A binder for the arrestin-like N-terminal domain-containing protein from Anaerolineae faces a mixed chemical problem. The site, built largely from β-strands, presents hydrophobic side chains, charges of both signs and backbone groups able to form hydrogen bonds. Covering the first displaces water favorably, but burying the others is costly unless they find partners.

The target sequence is: MSGTHYFEVTTPVSPPLKGGITAEILEEGKPTNYIIRSDKDWSVKVDWFLEGALTDCICGNWCLHLYMESIGPGPEFVLPYGEVRVPLEPCGDGRYSYEIKVRPGTVRPEHCSVPYKLVVALTYRTPVCDKPGPMAGFCELPIIQFYESDKQGT

The starting design, a 70-residue minibinder, is: SSEDEEMLKIEVEIIAKILAKELGLDPEEIVKKAREKLEEKRDEELTTEIVKEVLKEVFGEEGYILFVSN

Computed backbone of the complex, before any changes:
Amino acid sequence: MSGTHYFEVTTPVSPPLKGGITAEILEEGKPTNYIIRSDKDWSVKVDWFLEGALTDCICGNWCLHLYMESIGPGPEFVLPYGEVRVPLEPCGDGRYSYEIKVRPGTVRPEHCSVPYKLVVALTYRTPVCDKPGPMAGFCELPIIQFYESDKQGT
Amino acid sequence: SSEDEEMLKIEVEIIAKILAKELGLDPEEIVKKAREKLEEKRDEELTTEIVKEVLKEVFGEEGYILFVSN
């Protein structure tokens, strides 16, 4: 199946090391129209993979962050608060998934009028010494906006 | 279109800055390299595939194997 362009590294063994990453914005577990309610939970589900002959030799941790950068005046966020670490499983199927959950109110009402660029960043850290390794990734998401529910009392 | 190309240039710089921060690289230097790579491709219509290629080249020169989306 063609049409997928992932990294590929020439290695001393075949097949070569390859990987890819995708992400999806979810509101209450369902796909969204990129205009998100700021007063409800939403999330970014990230899926990535690593394959090739050397995958069984690679240990360590994947680290994930979601960057939200306002386009215009406004804040930027790095989510989740704290560090996401997903252990590499060298004898596993090479497929990984994580859902970055965003709490209600993370985008305050005064910041709902600006668009945000969302980028998922993936890095690799070595075992034991926890050093940055040579693998990294990103997945950009569509530009999104937020709104809040009706503020009129009922 | 011209508006789409301007947005892609902004997105390249945002992504380059973000990844540089994650990898402990100087964001200003990495953004500058990304701009230079884009300028080298000014004869081509800017597309998301060219953006991915530029970023792979920039971070590849820093020793990284960059995962990208389809």

All structures and binding outcomes here come from computation, not measurement. The design lays its first helix across the site and pairs a short strand with target P134, A136 and F138. Each trial alters the parent, meaning the best design so far, and substitutions always name binder residues.

The first trial, E11D with E22R in the first helix, is classed as neutral for predicted affinity. Aspartate keeps the salt bridge to target K117, and arginine still hydrogen-bonds to target H65 and Y67, though it leaves A121. Position 22 therefore seems not to require a negative charge. The parent is unchanged.

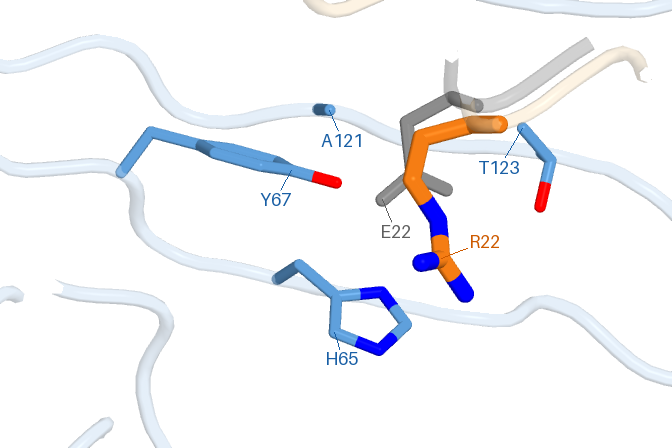
E22R near target H65, Y67, A121 and T123, with the old side chain gray, the new one orange and target residues blue. Each close-up shows one of several predicted models, with close polar atoms joined by dashes; the text follows the consensus of the predictions, so the two can differ.

Predicted binding under I15A and E22Y is severely impaired. The variant cannot be placed reliably on the target. Alanine removes most of the side chain that covered target F138 and E140, while tyrosine puts a ring where glutamate met target H65 and Y67. Either could be responsible.

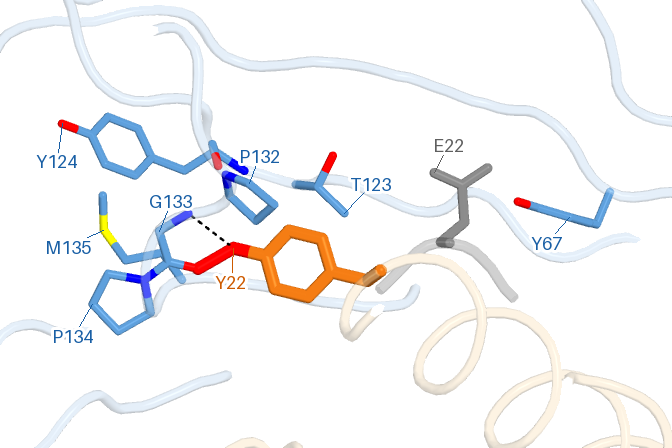
E22Y with target Y67, T123, Y124 and P132 through M135.

Carrying M7F and L23I, the binder is predicted to bind like the parent. Phenylalanine replaces methionine against target I143, and isoleucine only grazes target A136, where leucine rested. These two helix positions seem to allow some hydrophobic variation, but neither substitution is kept.

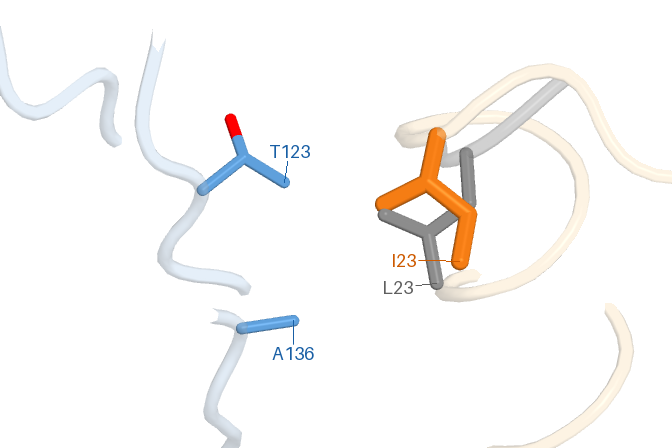
L23I beside target T123 and A136.

I14R appears to improve predicted binding. Isoleucine lay against target E69 and K117 with no way to complement either charge. Arginine forms a salt bridge with E69, which binder K17 gives up, and probably suits this polar patch better. Binder V68 also gains a backbone hydrogen bond to target I21. This variant becomes the parent.

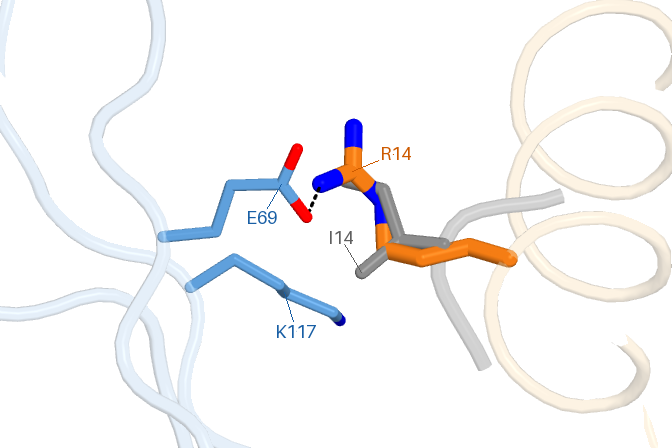
I14R near target E69 and K117.

With L19V and L66F in place, the binder falls far below the parent in predicted binding. The shorter valine in the helix scarcely reaches target F138. Phenylalanine in the strand retains leucine's contacts with target A136 through F138, but binder F67 loses its backbone bond to F138. Packing around that ring seems disturbed, by either substitution or both.

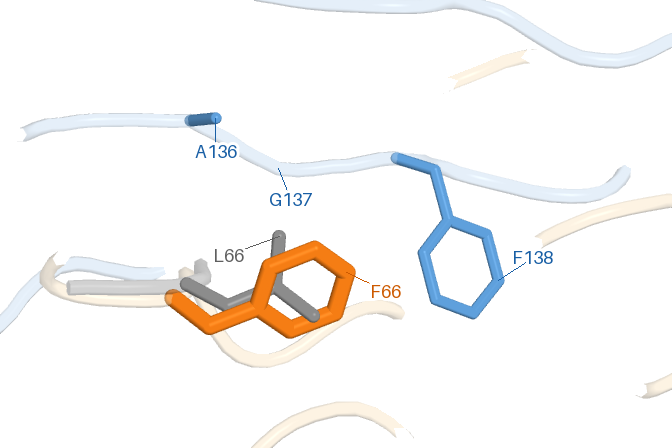
L66F against target A136, G137 and F138.

S69F, in the binder's tail, weakens predicted affinity. Serine only brushed the target, whereas phenylalanine lies against target I21 and T22. However, binder V68 loses its backbone bond to I21, suggesting that the ring gains its contacts by displacing the tail.

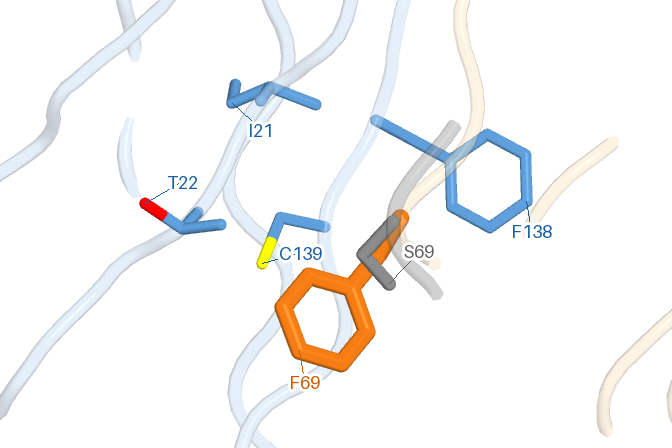
S69F among target I21, T22, F138 and C139.

The neighboring substitution V68L is classed as reducing predicted affinity. The backbone bond to target I21 survives, but leucine meets target H5 instead of F138, and binder I65 shifts from target L17 to F7 and V9. The smaller valine may seat this segment better.

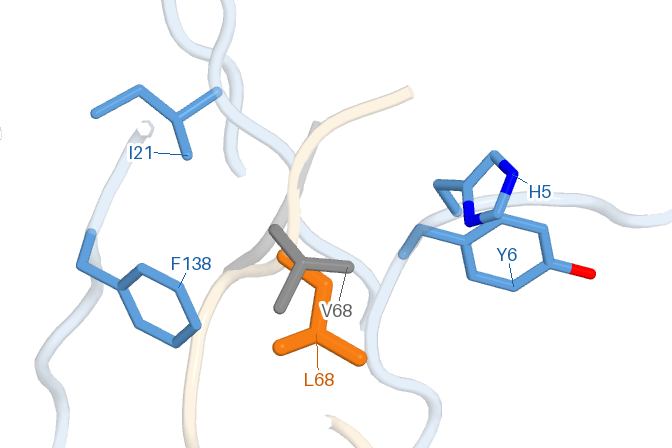
V68L with target H5, Y6, I21 and F138.

Predicted binding under I15L and F67D is greatly impaired. No dependable binding geometry emerges. Binder F67 sat among target K18, G19, G20, W62, L122, M135 and A136, where aspartate would put a charge in largely nonpolar surroundings. Leucine also reshapes the helix contact with target F138, so the loss cannot be assigned to aspartate alone.

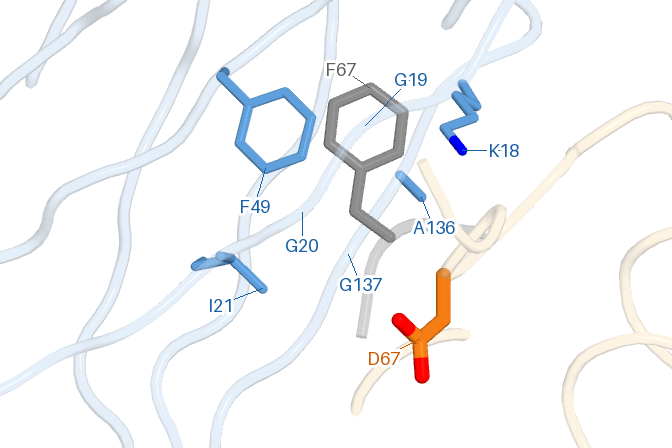
F67D, laid onto the parent's pose, with target K18 through I21, F49, A136 and G137.

Carrying L19F, the binder is expected to bind far worse than the parent. Leucine rested against target F138, and with phenylalanine the position of the binder becomes uncertain. The larger ring probably does not fit. Taken with the earlier variant containing valine, this suggests a space suited to leucine.

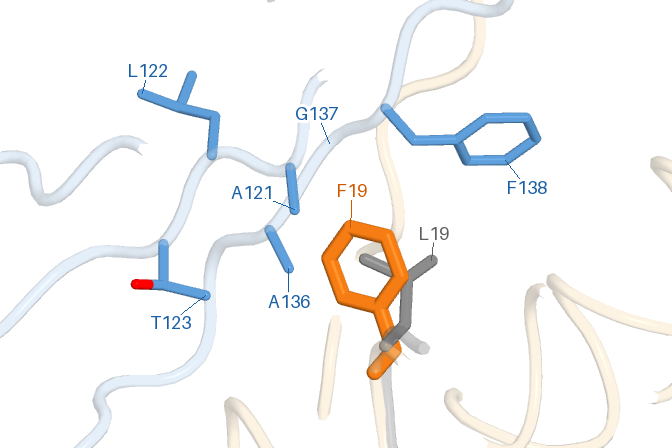
L19F near target A121 through T123 and A136 through F138.

I18Y appears to impair predicted binding. Isoleucine in the first helix touched target Y67 and V119. Tyrosine keeps Y67 and adds hydrogen bonds to target E69 and E76, but leaves V119, while binder E22 leaves target A121. Exposed hydrogen bonds compete with water and may not repay the lost packing.

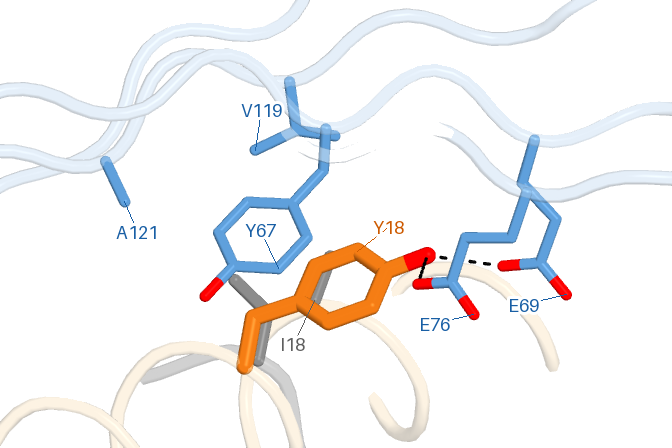
I18Y among target Y67, E69, E76, V119 and A121.

With E11S and K17R in place, the binder is predicted to outperform the parent. Glutamate lay near the like charge of target E140, whereas serine hydrogen-bonds to it, and binder R14 gains a salt bridge there too. Position 17 makes no steady target contact before or after. Relief of repulsion is plausible, although neither substitution is tested alone. Both are carried forward.

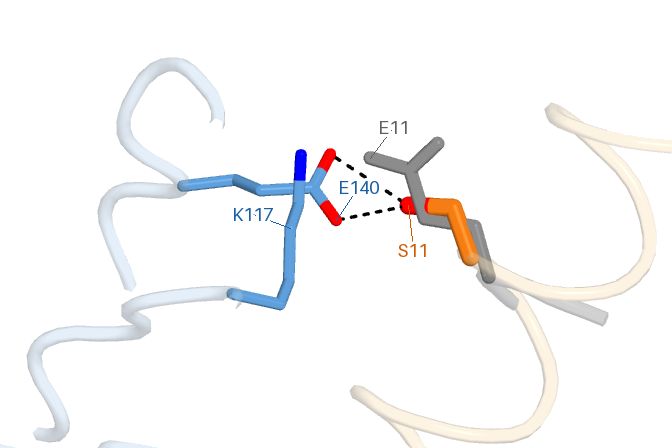
E11S beside target K117 and E140.

I18L sharply weakens predicted affinity. Leucine keeps target Y67 but, like tyrosine, loses V119, and neighboring helix residues lose contacts with target E140 and A121. Because leucine and isoleucine are isomers, shape rather than hydrophobicity is the likely cause.

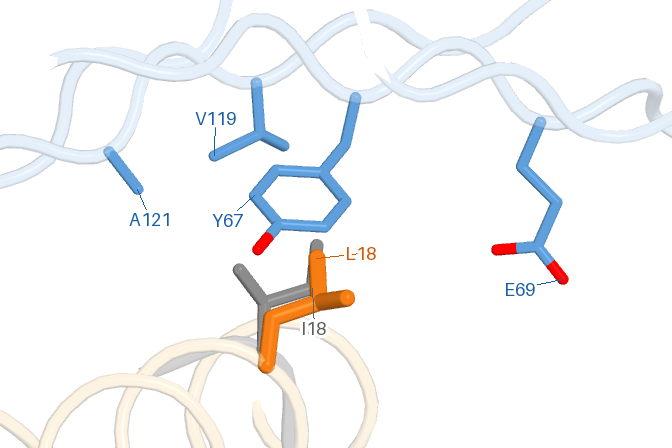
I18L with target Y67, E69, V119 and A121.

K52H with G60A, both in the third helix, is classed as enhancing predicted affinity. Lysine had no steady target contact, but histidine reaches target F138. Position 60 has no steady contact either way, though alanine generally stabilizes a helix relative to glycine. Either may contribute, and the gain comes even as binder R14 loses its bridge to target E140. The parent now includes both.

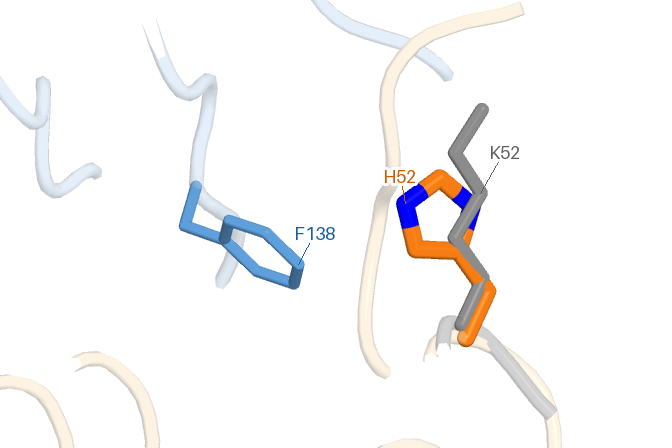
K52H next to target F138.

Predicted binding under S11P and R14Y is strongly impaired. Proline gives up the hydrogen bond to target E140 and may distort the helix. Tyrosine reaches target V119 but replaces the salt bridge to target E69 with a hydrogen bond. Their separate costs are unknown.

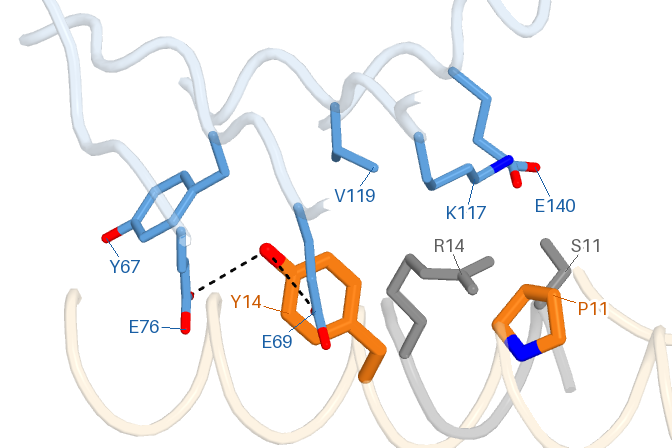
S11P and R14Y near target Y67, E69, E76, K117, V119 and E140.

Carrying I15L alone, the binder is predicted to bind much worse than the parent. Leucine touches the same target residues as isoleucine, V119, F138 and E140, so the local contacts do not explain the loss. Farther away, the strand loses contact with target G137 and G20, and the tail its backbone bond to target I21. Altered branching may shift how the binder sits.

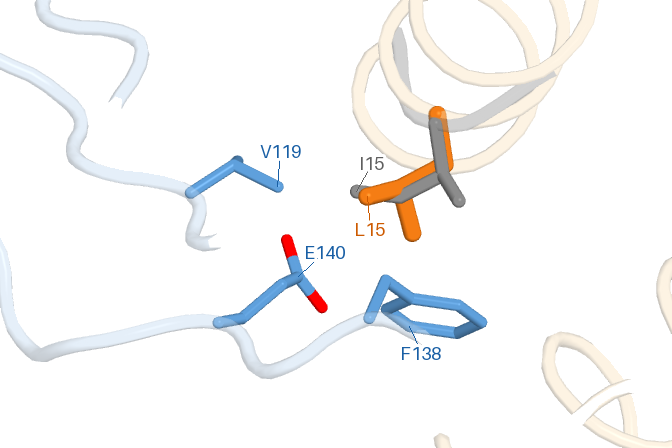
I15L against target V119, F138 and E140.

E22P with F67L appears to impair predicted binding. Proline touches target T123 but abandons the hydrogen bonds to target H65 and Y67. Leucine preserves the strand's backbone pairing but no longer reaches target K18, W62, L122 or M135. Both losses could matter.

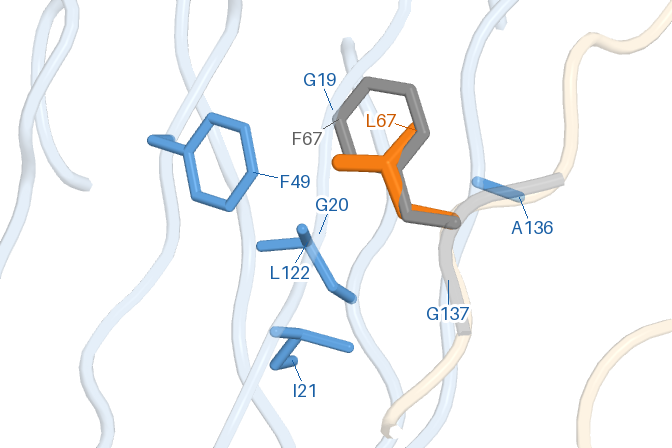
F67L among target G19 through I21, F49, L122, A136 and G137.

With I15V and D43G in place, the binder matches the parent in predicted binding. Valine loses target V119 but keeps F138 and E140, and loop position 43 has no steady target contact in either form. Valine, like isoleucine, branches at the β-carbon, a feature missing from the poorer variants containing leucine or alanine. The parent is retained.

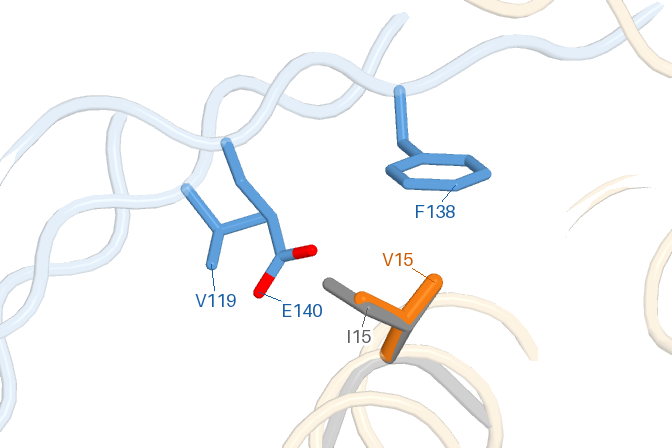
I15V with target V119, F138 and E140.

The best design carries E11S, I14R, K17R, K52H and G60A. It is predicted to bind far better than the starting design, and its interface is modelled with confidence.

Its sequence is: SSEDEEMLKISVERIARILAKELGLDPEEIVKKAREKLEEKRDEELTTEIVHEVLKEVFAEEGYILFVSN

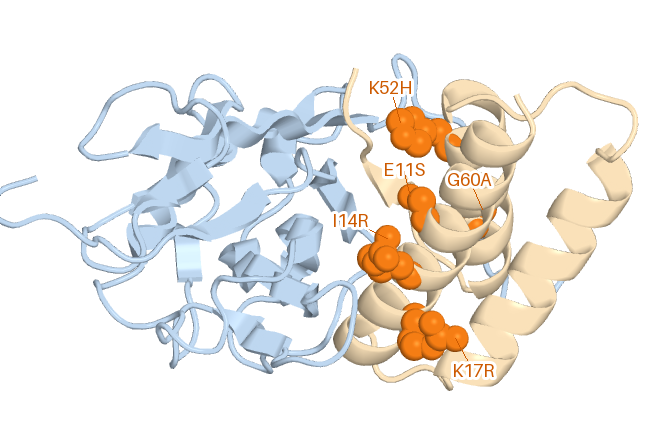
The final complex, with the target pale blue, the binder pale orange and side chains that differ from the start as orange spheres.

The predictions favor a closely fitted hydrophobic center with complementary polar edges. Target F138 is enclosed by binder I15, L19, H52, L55, L66 and V68. The preferred side chains are β-branched at position 15, leucine at 19 and valine at 68, with isoleucine at 18 against target Y67 and V119. The binder's strand pairs with the target backbone through I65 and F67, and the best designs keep that phenylalanine reaching target W62, L122 and M135.

At the edges, the predictions favor arginine at binder position 14 for target E69, and are consistent with a small neutral hydrogen-bonding residue at 11 for target E140 and a long polar one at 22 for target H65 and Y67. They disfavor aromatic rings at 18, 19 and 69, and leucine at 15, 18 and 68. Proline in the first helix and replacements for F67 appear only in paired substitutions, all predicted to bind worse, and so also warrant caution.